The target is a bacterial phosphinothricin acetyltransferase: MTSISPSPNSPSTSASTNLTLRPIGPNDAAAILQIYQEGIDTGNATFTAQAPDWTGWDQGHLQSCRIAALLSGEIVGWAALSAYSSRDVYRGVAELSIYITSSAKGQHVGSQLMGRLVEASEQEGFWTLQAGIFTDNAASIRLHEKFGFRCVGVREKIAKMSNGPQKGCWRDVALYERRSSTIGQ

The starting minibinder is: MDPFERFLSTPEGREILEAFERVAPPASARRYVRGVVYRAAARGESLASALRQLRKALREFERAAQ

Backbone model:
């Protein structure tokens, strides 16, 4: 699930000049979990009521494809993968998570993170990426569609929010998938 | 009445922020600690509850940094 909010877009290369991407490192835990909690608090990213502790985050995400986005040396977003299944036949299928702090909106952080995540996933042999997106999170939907994700279905009223501005509301989740044109051909 | 300013007015609040600054860049440490304090305040939880959550997180961040 993702925490993308609308950006009126600006294909400016100057934002790209100030943005760097690197692997998540051992000193990044505070930034990762704080940004995750900001996304949770919006009520538009996930059903999760509270970010996990670091052990939980670390165990819940693949060791590969952990990407931090930095603006002026400060982490403003992250992306990571979770396994779809422990069965070997699904080893090339993963669910993605992408979270960006609200202060970094309009800086193309989402596009840079998604592009790098897709590239890294293909380098690691993944042929399918999946994302669950709240149907009213238009910015996240647009970002995913920009990178070739398609909607494979909508889970109507699949769960109820336990916290945040929409506590008690049932939510629809769209399942989006991207099939690599090169891996697993 | 800012809950994070109240938190940092206590010795326990200052001490734990300093500990986080040893295992994360200072700006990241401050944002994380502030976020926990603000969330606890919004839920009507005590400063002691915020401190317990922060101590648990600190142990994990210390292990990750080693």
């Amino acid at each position: 699930m993702t925490s993308i909010s609308p950006s009126p877009n600006s294909p400016s290369t100057s934002a790209s000049t100030n943005l760097t991407l690197r692997p998540i490192g051992p000193n990044d835990a505070a930034a990762i979990l704080q940004i995750y909690q900001e996304g949770i608090d919006t009520g538009n990213a996930t059903f999760t009521a509270q970010a996990p502790d670091w052990t939980g985050w670390d165990q819940g995400h693949l060791q590969s494809c952990r990407i931090a986005a930095l603006l002026s040396g400060e982490i403003v977003g992250w992306a990571a993968l979770s396994a779809y299944s422990s069965r070997d036949v699904y080893r090339g299928v993963a669910e993605l998570s992408i979270y960006i702090t609200s202060s970094a909106k309009g800086q193309h952080v989402g596009s840079q993170l998604m592009g790098r995540l897709v590239e890294a996933s293909e380098q690691e042999g993944f042929w399918t990426l999946q994302a669950g997106i709240f149907t009213d999170n238009a910015a996240s939907i647009r970002l995913h569609e920009k990178f070739g994700f398609r909607c494979v279905g909508v889970r109507e009223k699949i769960a109820k929010m336990s916290n945040g501005p929409q506590k008690g509301c049932w939510r629809d989740v769209a399942l989006y998938e991207r099939r690599s044109s090169t891996i697993g051909q | 009445m800012d809950p994070f300013e109240r938190f940092l007015s206590t010795p326990e609040g200052r001490e734990i922020l300093e500990a986080f600054e040893r295992v994360a860049p200072p700006a990241s440490a401050r944002r994380y600690v502030r976020g926990v304090v603000y969330r606890a305040a919004a839920r009507g939880e005590s400063l002691a509850s915020a401190l317990r959550q922060l101590r648990k997180a600190l142990r994990e961040f210390e292990r990750a940094a080693q």

Every structure and every verdict on binding here comes from prediction rather than measurement.

What happens when the binder takes A to S at position 24 and A to R at position 27? A24, in a loop, grazes target N27 and A30, while A27, in helix 3, grazes target E74.

Predicted affinity rises sharply, and this becomes the working design. S24 stays at the fringe, but R27 lies against target E74 and forms a salt bridge with it. Binder R31 trades a hydrogen bond to the backbone of target I75 for a salt bridge with target E38 and a hydrogen bond to T101, and binder A64 settles against target W54. The new charge pairs plausibly help, though neither swap is tested alone.

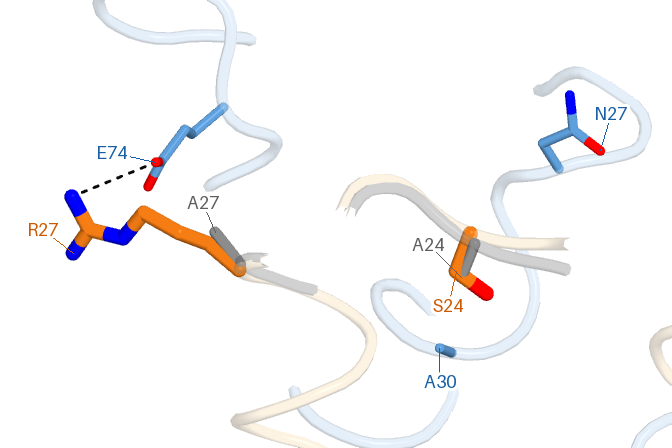
A to R at position 27 and A to S at position 24 near target N27, A30 and E74, with old side chains gray, new ones orange and target residues blue. Only one of the repeated predictions is pictured each time, with dashes for its possible hydrogen bonds; some don't hold up in repeat predictions, and the text doesn't count them.

What about E to R at position 15, a helix 2 site with no lasting target contact?

The predicted effect is positive, and the swap is kept. R15 makes no lasting contact either, so the contacts do not explain the gain.

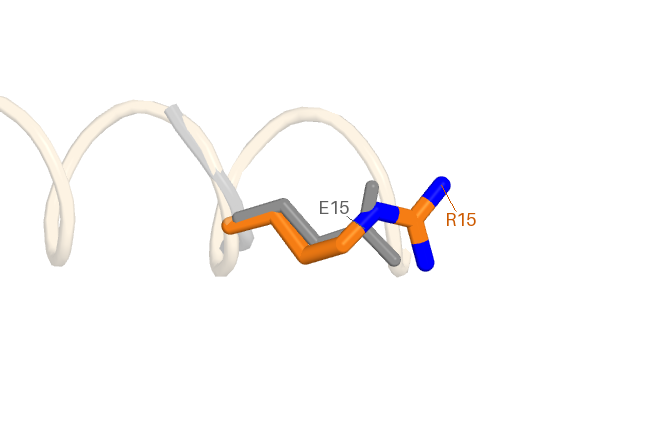
E to R at position 15, with no target residue near enough to draw.

How does the design fare with Y to E at position 32 and F to V at position 61? Y32, in helix 3, rests against target A30, L33 and Q34; F61, in helix 4, against target A29, A30, L33 and W54.

It is strongly disfavored by the calculation and is dropped. The binder can no longer be placed reliably. A charged glutamate and a small valine probably cover this largely nonpolar patch less well than the aromatic rings do.

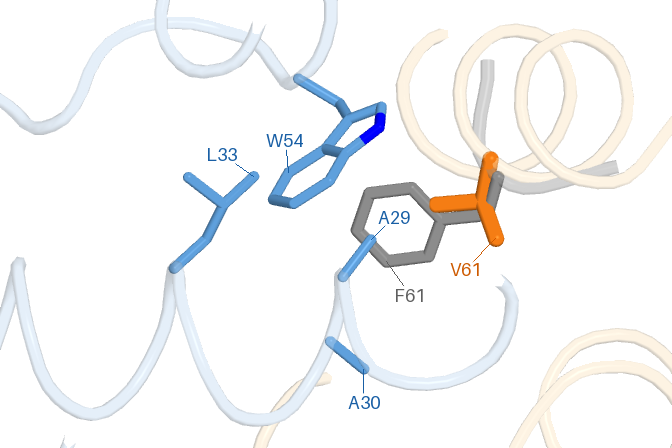
F to V at position 61, overlaid on the earlier pose beside target A29, A30, L33 and W54.

What follows from R to A at position 31 and Y to F at position 32? In helix 3, R31 engages target Q34, E38 and T101, while Y32 covers target A30, L33 and Q34.

Predicted affinity falls steeply, and the working design stands. No dependable binding arrangement emerges. Alanine lacks arginine's reach and charge, and phenylalanine lacks tyrosine's hydroxyl; either loss could matter.

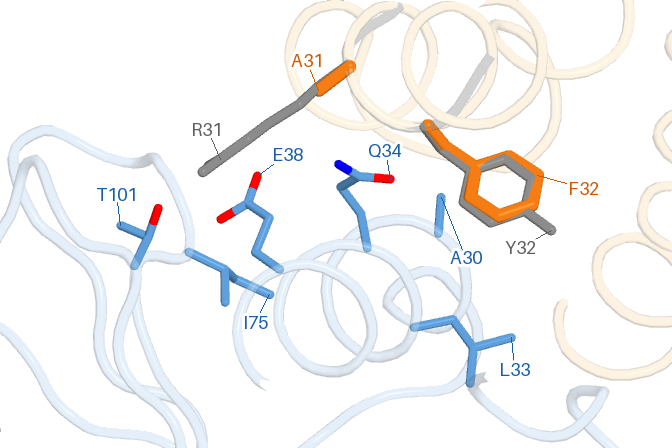
Y to F at position 32 and R to A at position 31, overlaid on the earlier pose near target A30, L33, Q34, E38 and T101.

And R to N at position 27 with F to W at position 61? R27 pairs with target E74, and F61 sits on target A29, A30, L33 and W54.

The predicted effect is strongly negative, so neither stays. The binder's placement becomes uncertain. Neutral asparagine cannot form the salt bridge, and tryptophan may be too bulky for the phenylalanine site.

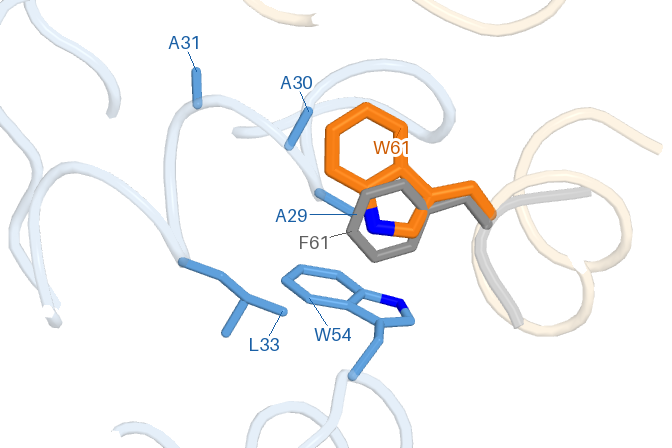
F to W at position 61, overlaid on the earlier pose near target A29, A30, L33 and W54.

What do S to Y at position 28 and R to H at position 39 do? Both lie in helix 3, where S28 touches target A31 and R39 leans on target Q37.

The calculation heavily disfavors the pair, which is discarded. With no trustworthy pose, the cause is a guess: tyrosine may crowd a tight spot, or histidine may fall short of target Q37.

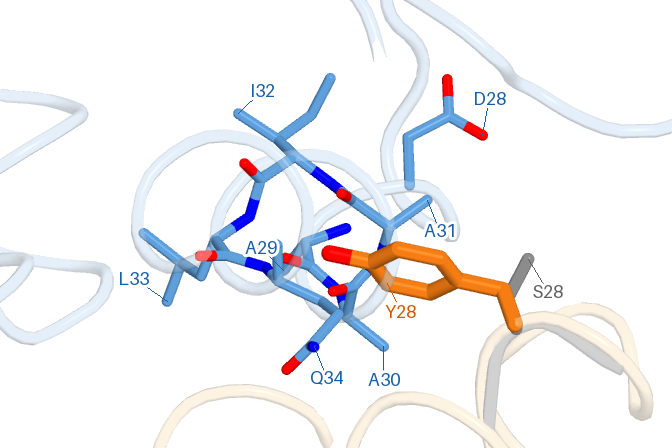
S to Y at position 28, overlaid on the earlier pose beside target D28 through Q34.

Does it matter if the design takes M in place of a residue that only brushes target Q50, with R to M at position 43 in helix 3?

It does: predicted affinity falls a long way, and R43 is retained. M43 has no stable target contact, although binder R39 gains a hydrogen bond to the backbone of target A49. These small shifts hardly explain the result; losing a positive charge may contribute.

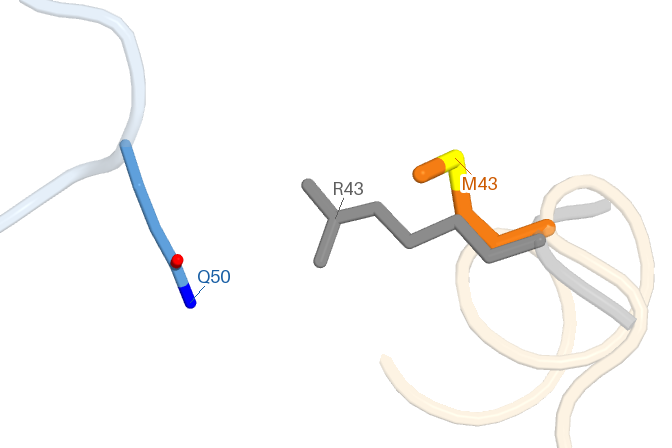
R to M at position 43, near target Q50.

What comes of S to T at position 24 and A to S at position 64? S24 skims target N27 and A30 from its loop, and A64, in helix 4, rests on target W54.

The design is strongly disfavored by the calculation and set aside. Yet T24 meets target A30 and hydrogen-bonds to the backbone of N27, while S64 hydrogen-bonds to target W54 and the backbone of P26. Meanwhile binder S28 loses its packing against target A31, as does binder Y32 against target Q34. The added hydrogen bonds may not repay the lost packing and the cost of stripping water from polar groups.

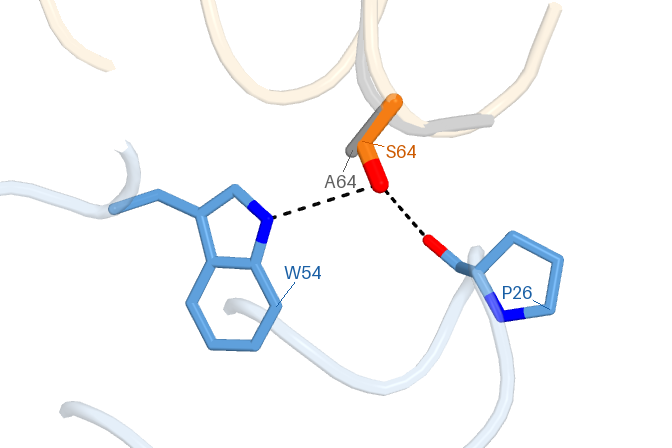
A to S at position 64, near target P26 and W54.

How about R to Q at position 39 and K to H at position 56? R39 lies along target Q37, and K56, in helix 4, lightly touches target D53.

Predicted affinity falls sharply, leaving the working design unchanged. The complex cannot be modelled with confidence. Both swaps shorten a side chain and reduce positive charge, which may suit a surface bearing target D41 and D53 poorly.

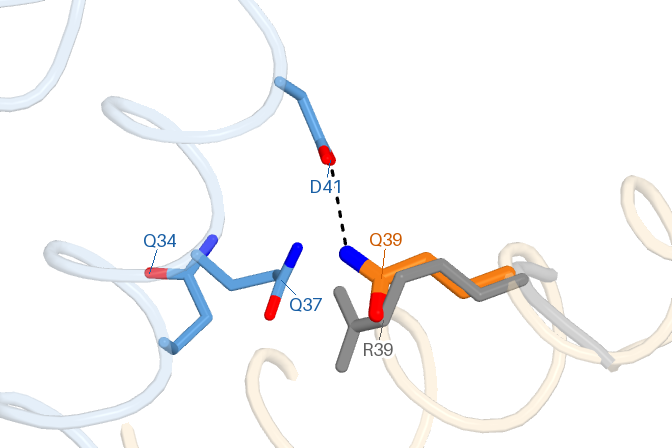
R to Q at position 39, near target Q34, Q37 and D41.

What is the effect of P to G at position 26, a loop site with no persistent target contact?

Predicted affinity is about the same, and the swap is not adopted here. G26 grazes target E74, and binder R27 gains a backbone hydrogen bond to that residue. A looser loop may allow the bond while costing more to hold in place.

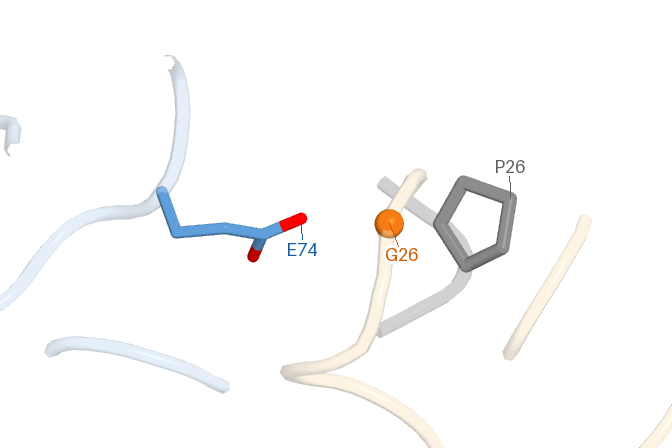
P to G at position 26, near target E74.

What if P to G at position 26 comes with Y to R at position 38, in helix 3? Neither old residue keeps in contact with the target.

This combination is favored by the calculation and becomes the working design. G26 again grazes target E74 and binder R27 gains its backbone hydrogen bond, while binder R31 loses its links to target E38 and T101. Since G26 alone changes little, R38 appears to make the difference, at least alongside it. R38 holds no steady contact, so an indirect effect, perhaps through overall charge, is possible.

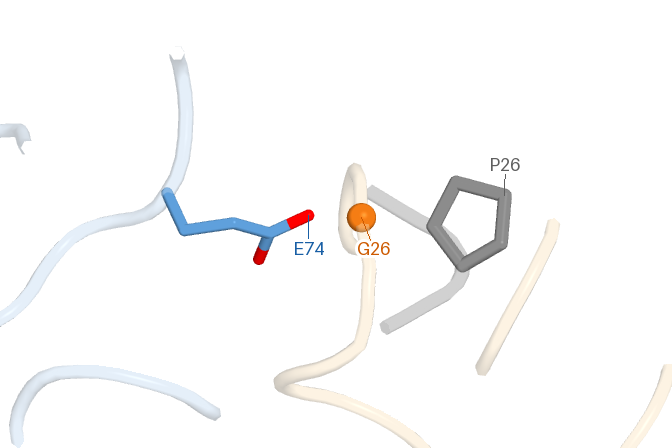
P to G at position 26 in the paired design, near target E74.

How do V to K at position 36 and V to A at position 37 turn out? Neither of these helix 3 valines consistently touches the target.

Their predicted effect is strongly negative, and both valines stay. No reliable pose is found. The valines may support the binder's own fold, which a buried charge or a cavity could upset.

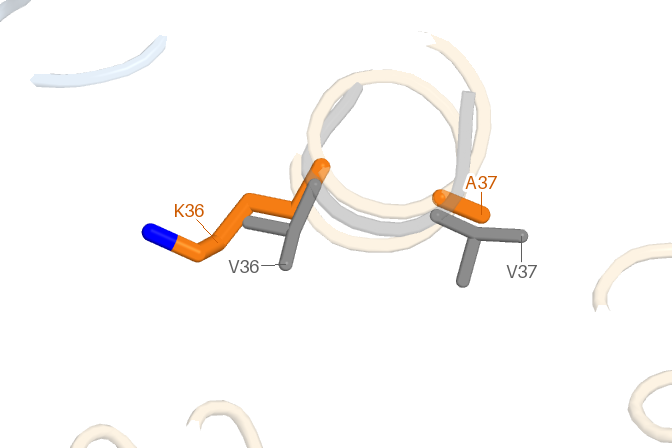
V to K at position 36 and V to A at position 37, overlaid on the earlier pose with no target residue close enough to show.

What about S to T at position 24 with R to V at position 39? S24 brushes target N27 and A30, and R39 rests on target Q37.

The calculation strongly disfavors this design, and it is dropped. Its docking is unresolved. Both new side chains branch close to the backbone: threonine might shift the loop, while valine is short and less suited to a helix.

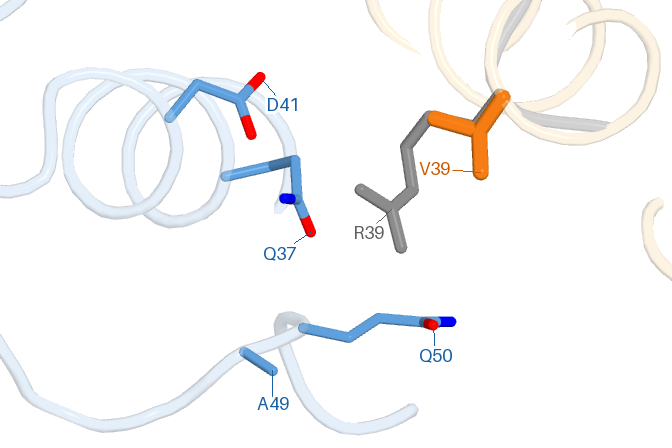
R to V at position 39, overlaid on the earlier pose near target Q37, D41, A49 and Q50.

Where do Y to I at position 32 and F to N at position 61 lead? The old rings share target A30 and L33, with Y32 also reaching target Q34 and F61 reaching target A29 and W54.

They lead to a large fall in predicted affinity and are not kept. The binder has no convincing placement. Isoleucine is nonpolar but lacks a broad ring, and asparagine is small and polar, so the patch is probably left poorly covered.

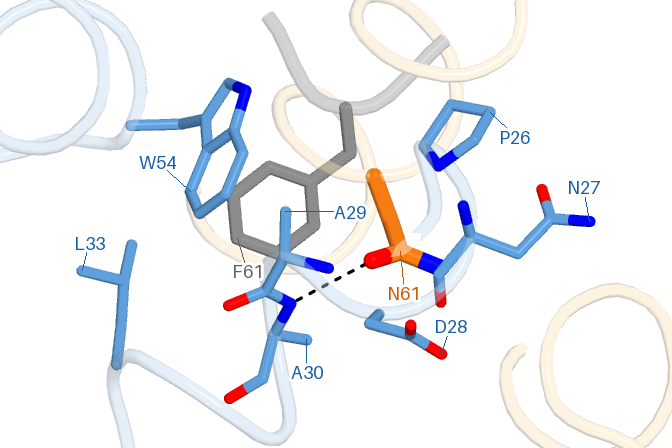
F to N at position 61, with target residues including A29, A30, L33 and W54.

What happens with R to K at position 27 and R to V at position 39? R27 lies against target E74 with a backbone hydrogen bond, and R39 contacts target Q37.

The predicted effect is strongly negative, and the working design holds. The binding geometry is uncertain. Lysine keeps the charge but not arginine's flat, hydrogen-bonding tip. Every design that replaces R39 fares badly, which casts suspicion on the valine, though that position is never changed alone.

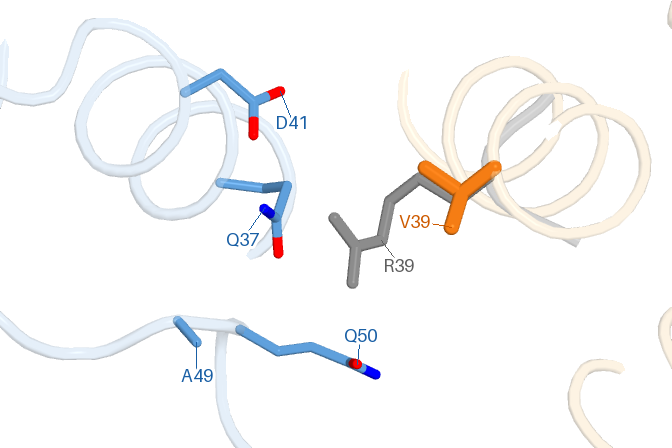
R to V at position 39, set on the earlier pose beside target Q37, D41, A49 and Q50.

The best design overall carries S24, R27, R15, G26 and R38. Its modelled interface is confident, and its predicted affinity is far above that of the start.

Its sequence is: MDPFERFLSTPEGRRILEAFERVSPGRSARRYVRGVVRRAAARGESLASALRQLRKALREFERAAQ

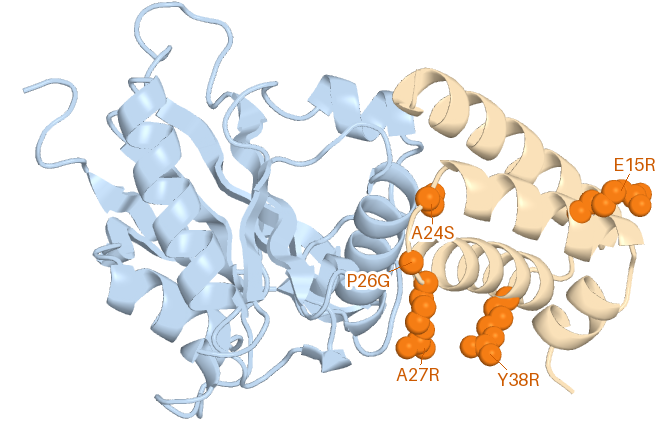
The whole final complex, with the target pale blue, the binder pale orange and side chains that differ from the start as orange spheres.

So what does this target want from a binder?

The predictions favor aromatic Y32 and F61 over the target patch around A30, L33 and W54, with small residues nearby at binder positions 24, 28 and 64. They favor long arginines at positions 27, 31 and 39, against target E74, Q34 and Q37 respectively. In the final model, binder K56 forms a salt bridge with target D53, and binder E60 hydrogen-bonds to target W54 and T55 despite the like charge of D53. Binder V23 and P25 hold target N27.

Arginine is also favored at binder positions 15, 38 and 43, where direct contact is slight or absent. The predictions disfavor designs that replace the aromatic pair, shorten the interface arginines, disturb binder V36 and V37, or trade packing for extra hydrogen bonds. Most of these warnings come from paired swaps, so they apply more firmly to the combinations than to any single residue.